A nanobody against ribosome hibernation promoting factor

The edges of a protein's side chains and backbone pose a mixed problem for recognition. On the strands that form this site, acidic and basic groups lie among aromatic rings and aliphatic side chains, and a binder must cover the nonpolar surface while compensating the polar groups for the water they lose. The target is ribosome hibernation promoting factor from Burkholderiales.

Target sequence: MNLKISGHHLELTPSLREFVVNKLERVLRHFDQLIGAEVILSVDKTKEKTGRQIASITVYLKGKEIFVEKCDENMYAAIDKLIDMLDRKVMQYKDKVQDHGREALKHQQPPEAEPLQ

Starting nanobody: DVQLQASGGGSVQAGGSLRLSCVASQNVSSFNAVGWYRQVPGSQRERVALIYGDDIDYAGSVEGRFTISRDNAKNSIYLQMNNLKPEDSAVYYCRAVYSGFYWGQGTQVTVSS

Computed backbone of the complex, before any changes:
């Protein structure tokens, strides 16, 4: 799997990296359309405590992307929420591939919505 | 903090060519993902071309006509658009991913019949 994990305003420890890798391999394996995935883990101290730990992923597929972002006061919890939602979106995508999926790249928003990124 | 400056849009006749350029404030070799996206008013933005690591992907509607490339020496990302069609008319945006998502300004492409 072509996976990139980056930290923004946090130290990306080996334990945190391994936690992400193990969770993602279970969700993304057997996925023929997969080009790769990019995970960004960040801290935004300007937010309330429950939203300060932010985990996002972009899954690059042939012809489309899946984007998920979740937050929590605990980074491992944010990642768990992220994985749960990603799992649902991956399952939805697999169903649509057999129906010539028409899902647009809704989460790629131009400068009008930069804060999403 | 990454800044991207897109340019090269304009008006052309169907069948013509344009080359879009996107100059980055950092080494483009450091970006794991770079791409070109387009949007027609009232529609969702669509991915036109992607470089992710060593992989390149194109939207089916542009495959064979468009070529994405990266020039590390010039810190630039290009989209060569050949055999343009009226349906290619849109605002085109470049995007880079490096610890976050960074978008260039839109550049308008207009293809007339």
């Amino acid at each position: 799997m072509n996976l990139k994990i980056s930290g923004h305003h946090l130290e990306l420890t080996p334990s945190l990296r391994e936690f992400v890798v193990n969770k993602l391999e279970r969700v993304l394996r057997h996925f023929d359309q997969l080009i790769g995935a990019e995970v960004i883990l960040s801290v935004d101290k300007t937010k309330e405590k429950t939203g300060r730990q932010i985990a996002s992923i972009t899954v690059y597929l042939k012809g489309k992307e899946i984007f998920v972002e979740k937050c929590d006061e605990n980074m491992y919890a944010a990642i768990d929420k992220l994985i749960d939602m990603l799992d649902r979106k991956v399952m939805q995508y697999k169903d649509k591939v057999q129906d010539h999926g028409r899902e647009a790249l809704k989460h790629q928003q131009p400068p009008e919505a930069e804060p999403l990124q | 903090d990454v800044q991207l400056q897109a340019s090269g849009g304009g008006s052309v006749q169907a069948g013509g060519s344009l080359r879009l350029s996107c100059v980055a404030s950092q080494n483009v070799s450091s970006f794991n993902a770079v791409g070109w996206y387009r949007q027609v008013p009232g529609s969702q933005r669509e991915r036109v071309a992607l470089i992710y690591g060593d992989d390149i992907d194109y939207a089916g509607s542009v495959e064979g006509r468009f070529t994405i490339s990266r020039d590390n020496a010039k810190n630039s990302i290009y989209l060569q658009m050949n055999n343009l069609k009226p349906e290619d008319s849109a605002v085109y945006y470049c995007r880079a991913v490096y610890s976050g998502f960074y978008w260039g300004q839109g550049t308008q492409v207009t293809v007339s019949s």

Residues are numbered sequentially along each chain, not by an antibody scheme. All structures and outcomes here are computed, and none is measured in a laboratory. Each round alters the working design, the best so far, and is compared with it; substitutions are always in the nanobody.

The first round makes Gly100Arg and Phe101Pro in CDR3, where the glycine grazes the target's Ile40 and the phenylalanine rests on its Phe67. Predicted affinity is about unchanged, and the starting nanobody remains the working design. The pose shifts, and both new residues only brush Ile40. Nanobody Asp57 gains a salt bridge to target Lys62, and Arg95 a hydrogen bond to target Tyr60, perhaps offsetting the lost ring contact.

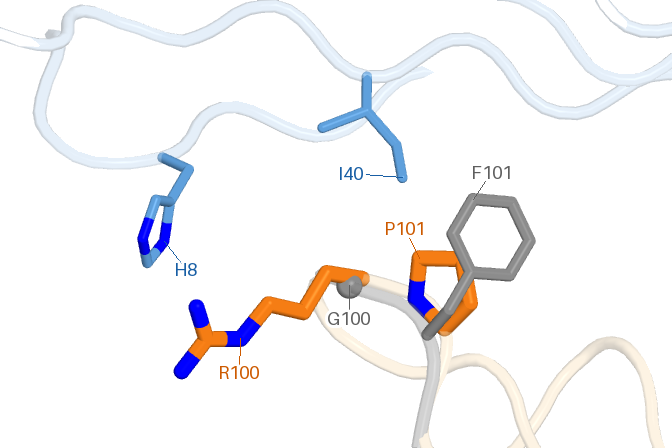
Gly100Arg and Phe101Pro near target His8 and Ile40, with the old binder laid onto the new pose; old side chains are gray, new ones orange and target residues blue. Throughout, dashed lines are the polar contacts of just the one model drawn; a bond that most other predictions lack is treated as absent in the text.

The second round pairs Ala33Gly in CDR1 with Arg95Asn in CDR3. The alanine lies against the target's Tyr60, and the arginine forms a salt bridge with its Glu65. Predicted affinity falls sharply, and the pair is dropped. The variant cannot be placed reliably on the target. Lost contact or a more flexible loop could be responsible, and the substitutions cannot be judged separately.

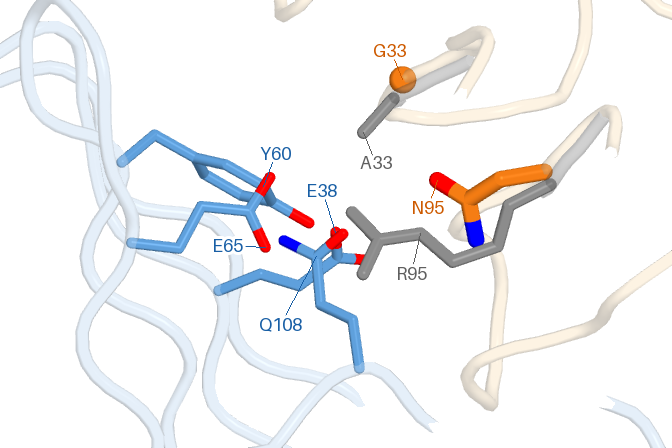
Arg95Asn and Ala33Gly laid onto the earlier pose, with target Glu38, Tyr60, Glu65 and Gln108.

Next come Asp57Glu and Ser99Ala. Asp57, in CDR2, touches target Ile35 and Lys62 and hydrogen-bonds to the backbone of Gly63, while Ser99 skims target His8 and Ile40. Predicted affinity is far lower, and neither is kept. No dependable pose emerges. Glutamate preserves the charge but may overreach the backbone partner, although the alanine could also contribute.

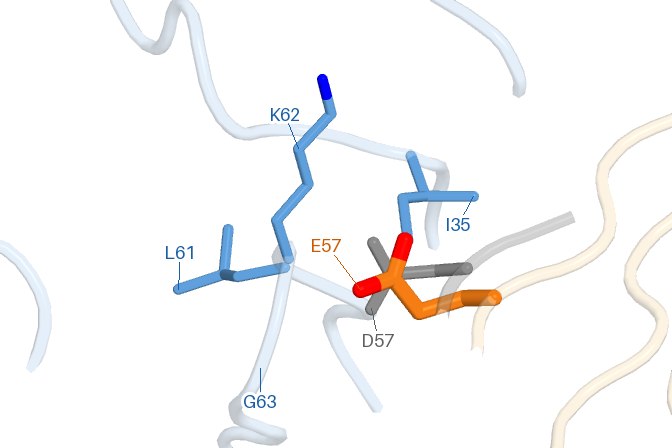
Asp57Glu beside target Ile35, Leu61, Lys62 and Gly63.

Round four tests Tyr52Ile alone. This CDR2 tyrosine lies against the target's Asn2, Ile35, Gly36 and Tyr60 and hydrogen-bonds to the backbone of Asn2 and Ala37. The substitution is predicted to be harmful and is set aside. Isoleucine reaches only Asn2 and Tyr60, and nanobody Ala33 loses its contact with Tyr60. A short, branched side chain probably cannot cover the surface that a flat ring does.

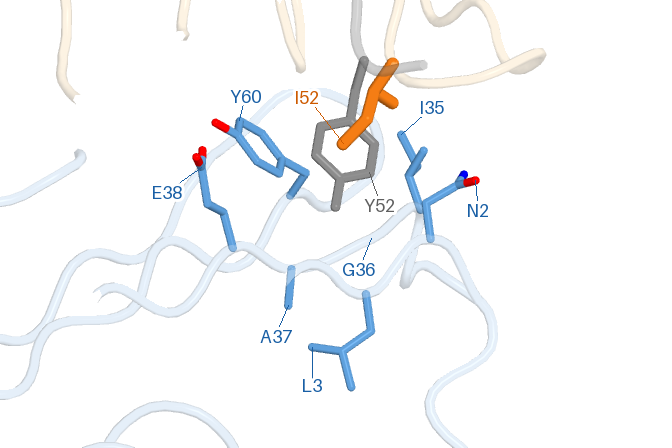
Tyr52Ile among target Asn2, Leu3, Ile35, Gly36, Ala37, Glu38 and Tyr60.

Round five combines Asp57Ser, at the contact with target Ile35, Lys62 and Gly63, with Phe101Gly, at the contact with target Phe67. Predicted affinity falls steeply, so the working design stands. The binding mode is uncertain. Since the first round tolerates losing the phenylalanine, suspicion leans toward the aspartate, though glycine may also loosen CDR3.

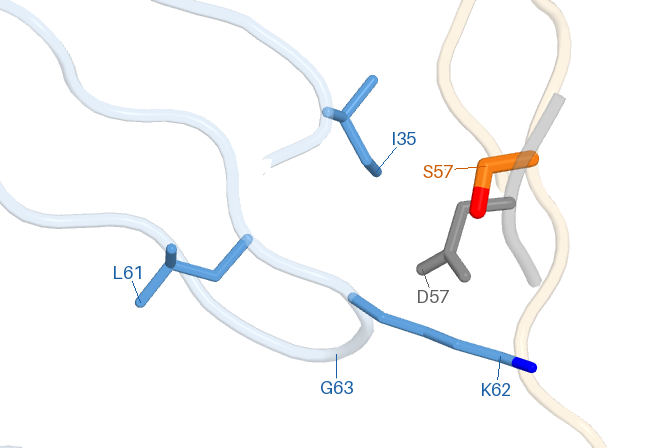
Asp57Ser with target Ile35, Leu61, Lys62 and Gly63.

Round six makes Asn32Ile, Leu50Asn, Asp55Glu and Arg95Val. The original residues meet the target's Lys4, Tyr60, Ile35 and Glu65, respectively. The set is predicted to be very harmful and is discarded. With no trustworthy pose, the cause stays open, though the set both puts a polar amide where leucine met an aromatic ring and removes a charge pair.

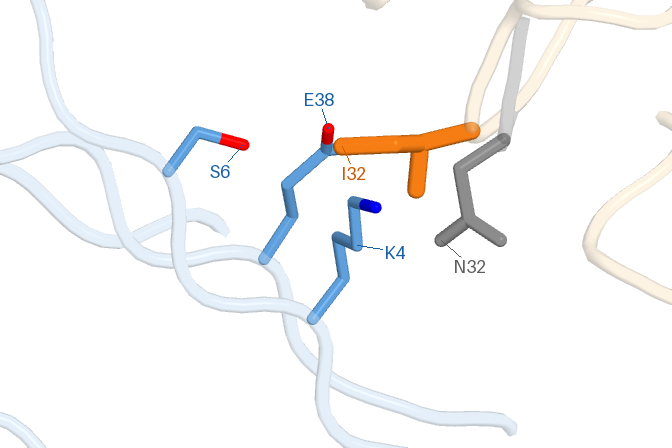
Asn32Ile laid onto the earlier pose, near target Lys4, Ser6 and Glu38.

In round seven, Asn32Trp alone replaces the CDR1 residue that leans on target Lys4. Predicted affinity is lower, and the asparagine stays. The complex is too uncertain to assign contacts, but the bulky indole may fit poorly where a small polar group sat.

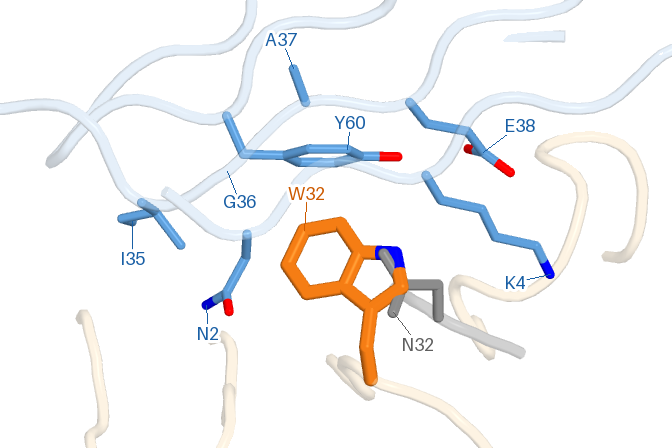
Asn32Trp with target Asn2, Lys4, Ile35, Gly36, Ala37, Glu38 and Tyr60.

Round eight brings Tyr52Gln, Asp55Glu, Val97Phe and Ser99Gly. Tyr52 spans the target patch from Asn2 to Tyr60, Asp55 touches target Ile35, Val97 rests against target Glu38, and Ser99 grazes target His8 and Ile40. Predicted affinity drops a long way, and all are rejected. No reliable arrangement is found. Ring loss at 52 and added bulk at 97 are both plausible causes.

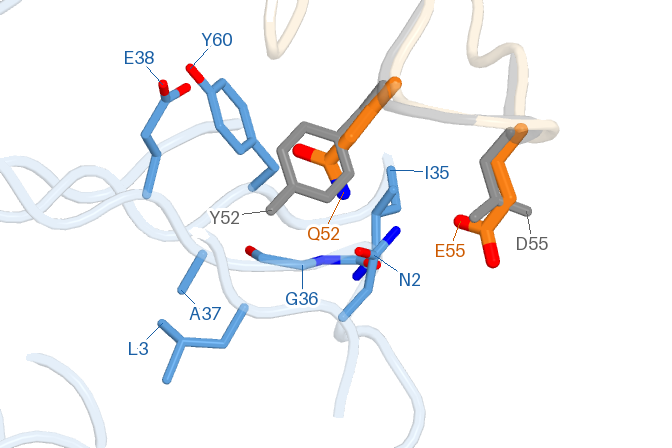
Tyr52Gln and Asp55Glu laid onto the earlier pose, with target Asn2, Leu3, Ile35 to Glu38 and Tyr60.

Round nine introduces Ala33Phe, Tyr52Leu, Arg95Leu and Val97Asn. The alanine and tyrosine both touch the target's Tyr60, the arginine pairs with its Glu65, and the valine meets its Glu38. Predicted affinity is much lower, and nothing is carried forward. The pose is unresolved; a ring at 33 may crowd Tyr60, but no single substitution can be blamed.

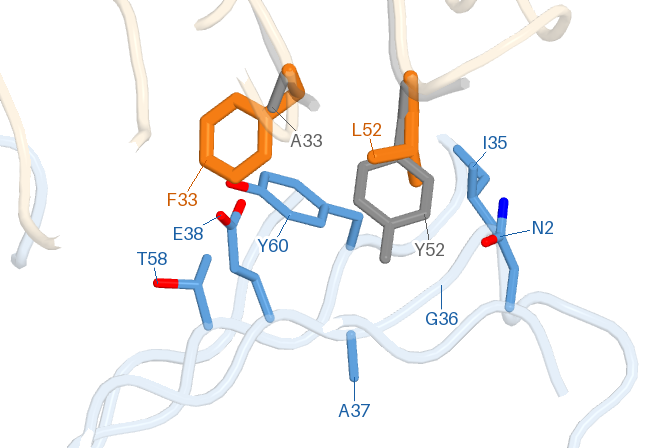
Tyr52Leu and Ala33Phe laid onto the earlier pose, with target Asn2, Ile35 to Glu38, Thr58 and Tyr60.

Round ten makes only Tyr52His, at the ring that covers target Asn2, Ile35, Gly36 and Tyr60. This is predicted to be strongly harmful, and tyrosine is retained. The variant has no well-defined pose. Aromaticity alone seems insufficient, perhaps because imidazole is smaller and more polar than a six-membered carbon ring.

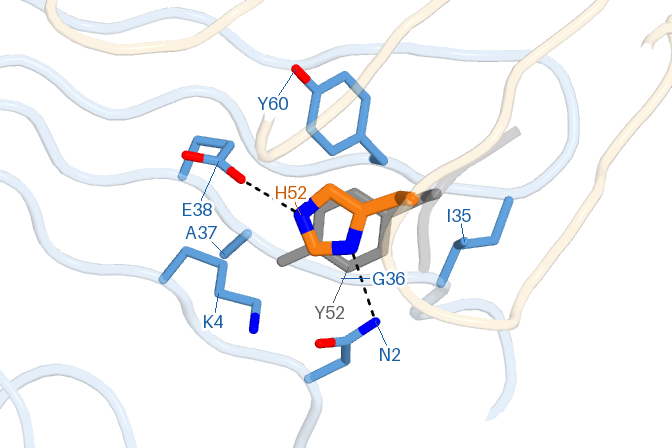
Tyr52His among target Asn2, Lys4, Ile35 to Glu38 and Tyr60.

In round eleven, Ser99Thr alters the light contact with target His8 and Ile40, and Phe101Pro removes the ring from target Phe67. The pair is predicted to be harmless but brings no clear gain and is not adopted. Threonine settles against His8, proline holds no lasting contact, and nanobody Asp57 again pairs with target Lys62. The gains and the loss may roughly cancel.

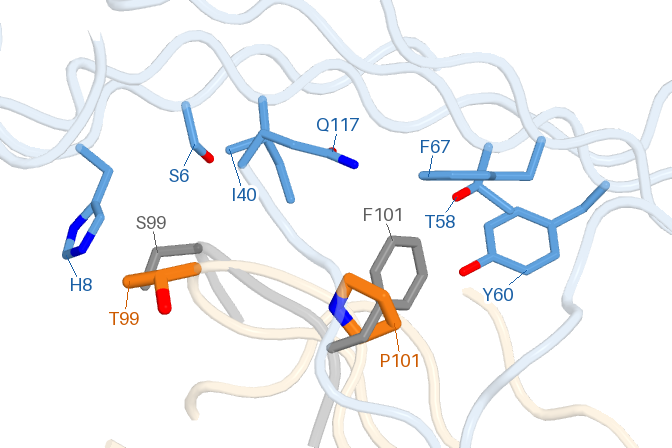
Phe101Pro and Ser99Thr with target Ser6, His8, Ile40, Thr58, Tyr60, Phe67 and Gln117.

Round twelve makes Tyr52Arg, Arg95His, Gly100Arg and Phe101Ser, replacing residues that meet the target's Asn2 patch, Glu65, Ile40 and Phe67, respectively. Predicted affinity falls, and the working design is unchanged. In a shifted pose, Arg52 pairs with target Glu38 but approaches the like charge of Lys4. His95 hydrogen-bonds to target Tyr60, Arg100 pairs with target Glu69, and Ser101 touches Phe67. Nanobody Asp55 and Asp57 leave target Ile35, and Arg47 leaves target Lys64. Repulsion and lost packing may outweigh the new polar contacts.

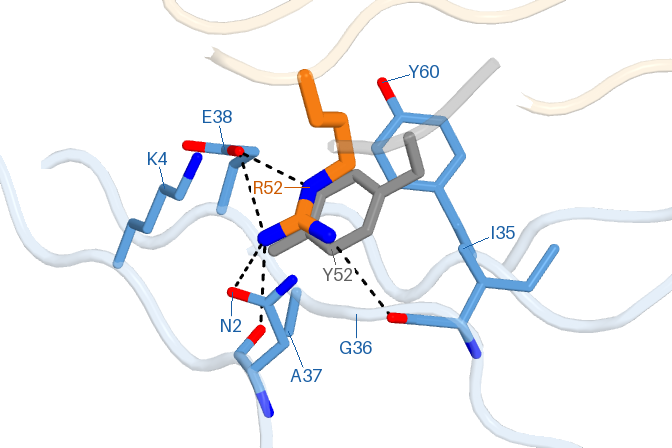
Tyr52Arg among target Asn2, Lys4, Ile35 to Glu38 and Tyr60.

Round thirteen joins Asp55Arg to Gly100Arg. The CDR2 aspartate rests on target Ile35, and the glycine just reaches target Ile40. Predicted affinity rises, and this variant becomes the working design. Arg55 keeps the contact with Ile35 and adds a hydrogen bond to its backbone, whereas Arg100 only brushes target His8 and Ile40. Position 55 is the likelier source, since arginine can donate to a carbonyl as aspartate cannot, but it is not tested alone.

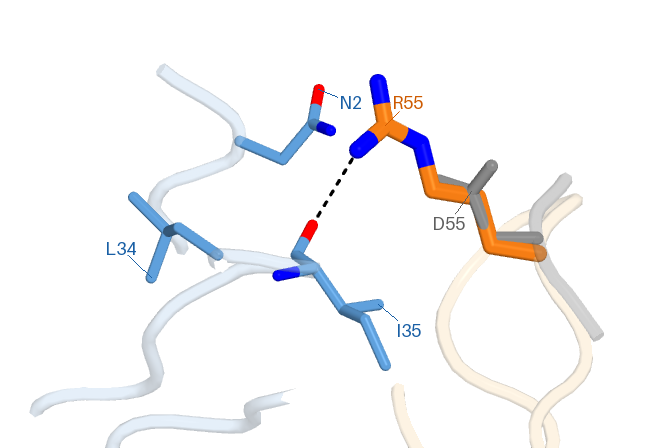
Asp55Arg beside target Asn2, Leu34 and Ile35.

Round fourteen adds a single carbon with Val97Ile, where CDR3 lies against target Glu38. Predicted affinity is far lower, so valine stays. No convincing pose remains to explain the result, although it suggests a close fit with little spare room.

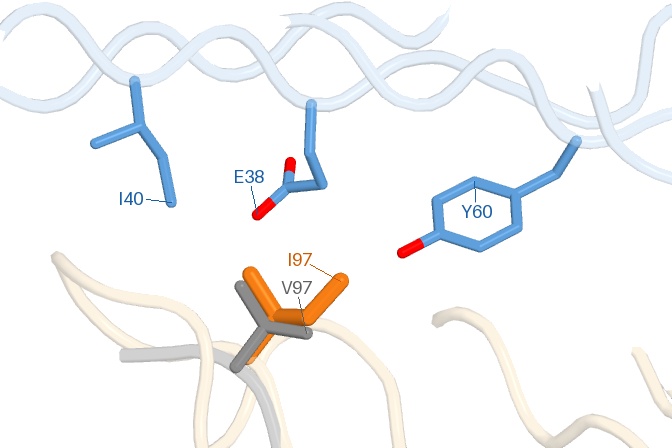
Val97Ile near target Glu38, Ile40 and Tyr60.

Round fifteen tries Phe101Arg alone, replacing the ring that sits on target Phe67. Predicted affinity rises sharply, and the substitution enters the working design. Arginine keeps the Phe67 contact and forms a salt bridge with target Glu65. Nanobody Tyr58 and Glu63 also engage target Lys62, and Tyr98 meets target His8. A long cationic side chain seems suited to this spot because it can lie along a ring while reaching polar neighbors.

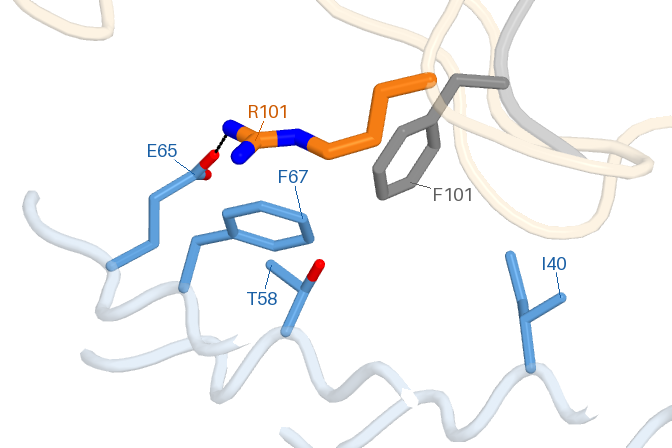
Phe101Arg with target Ile40, Thr58, Glu65 and Phe67.

Round sixteen makes Ala33Ser, Tyr52Phe, Tyr98Ser and Ser99Asp. Ala33 touches target Tyr60, Tyr52 covers its patch and now hydrogen-bonds to the backbone of target Asn2, Lys4 and Ala37, and Tyr98 and Ser99 both meet target His8. The set is predicted to be helpful and forms the new working design. Ser33 hydrogen-bonds to target Glu38 and Tyr60, and Phe52 lies against target Asn2, Lys4, Gly36, Glu38 and Tyr60. The backbone of Ser98 bonds to target Ser6, Asp99 to His8, and nanobody Asn32 to Glu38. The new polar network may repay the loss of the tyrosine's hydrogen bonds, the latest Lys62 contacts and Arg101's salt bridge, but the credit cannot be divided.

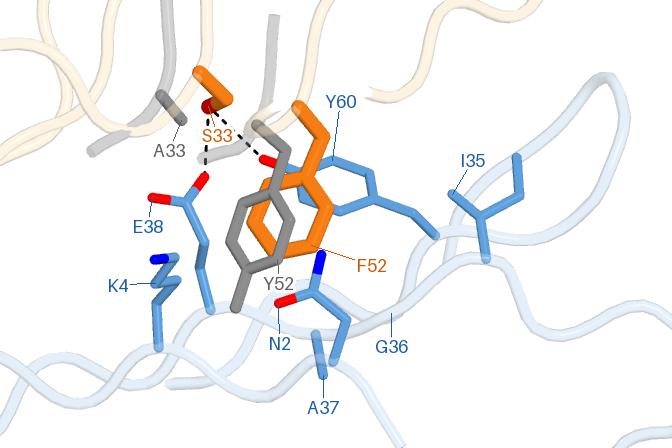
Tyr52Phe and Ala33Ser among target Asn2, Lys4, Ile35 to Glu38 and Tyr60.

In round seventeen, Arg100Asn shortens a side chain that now lies against target His8. Predicted affinity holds roughly steady, and arginine is kept. Asparagine retains the contact and adds a hydrogen bond to His8, while nanobody Gln44 and Trp103 lose touch with target Pro110 and Leu116. A positive charge appears unnecessary here.

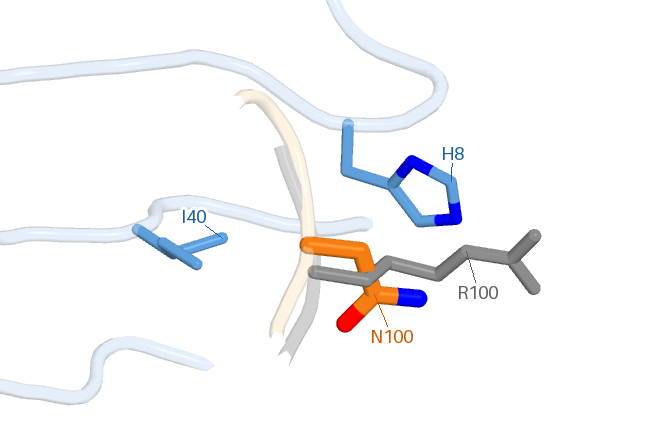
Arg100Asn beside target His8 and Ile40.

Round eighteen pairs Arg95Gln with Ser98Thr. The arginine contacts and hydrogen-bonds to target Tyr60 and pairs with target Glu65, and the serine's backbone bonds to target Ser6. The pair is predicted to be harmless, without advantage, and is not taken up. Gln95 has no persistent partner, and Thr98 only grazes target Ser6 and Ile40. The contacts do not explain this tolerance, but Arg95 seems dispensable in this background.

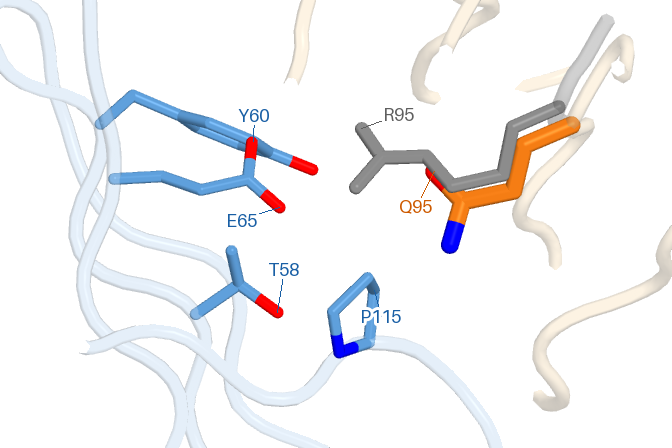
Arg95Gln with target Thr58, Tyr60, Glu65 and Pro115.

The best design overall is that of round sixteen, carrying Ala33Ser, Tyr52Phe, Asp55Arg, Tyr98Ser, Ser99Asp, Gly100Arg and Phe101Arg. Its predicted affinity is far higher than the starting nanobody's, and its interface is modelled with confidence.

Final nanobody: DVQLQASGGGSVQAGGSLRLSCVASQNVSSFNSVGWYRQVPGSQRERVALIFGDRIDYAGSVEGRFTISRDNAKNSIYLQMNNLKPEDSAVYYCRAVSDRRYWGQGTQVTVSS

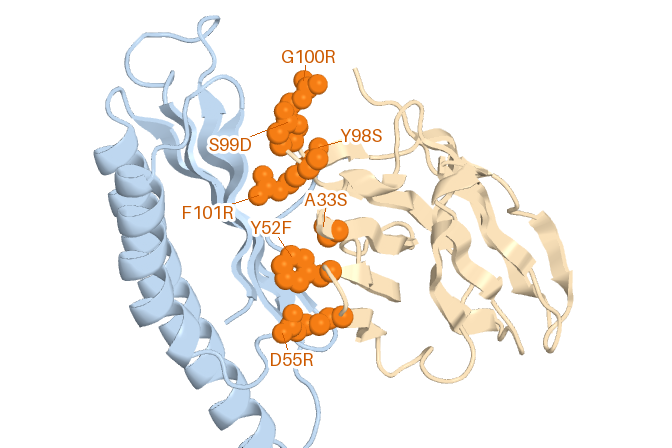
The final complex, with the target pale blue, the nanobody pale orange and the side chains that differ from the start as orange spheres.

The predictions favor a binder that surrounds the target's Tyr60 and Glu38 with closely fitted side chains: phenylalanine or tyrosine at 52, valine at 97, and small residues at 32 and 33, where asparagine and serine supply hydrogen bonds. Arginine at 101 gives the clearest single predicted gain; in the final model it lies on target Ile40 and Phe67 and hydrogen-bonds to Ser56 and Thr58. Arginine at 55 and aspartate at 57 appear suited to the region around target Ile35 and Lys62, though neither is tested alone. Nanobody Leu50 covers target Tyr60, while framework Tyr37 and Arg47 hold target Glu65. Positions 98 to 100 accept varied polar residues near target Ser6 and His8, and 95 tolerates glutamine in the final design. The predictions disfavor extra bulk at 32 or 97, and aliphatic or more polar replacements for the ring at 52.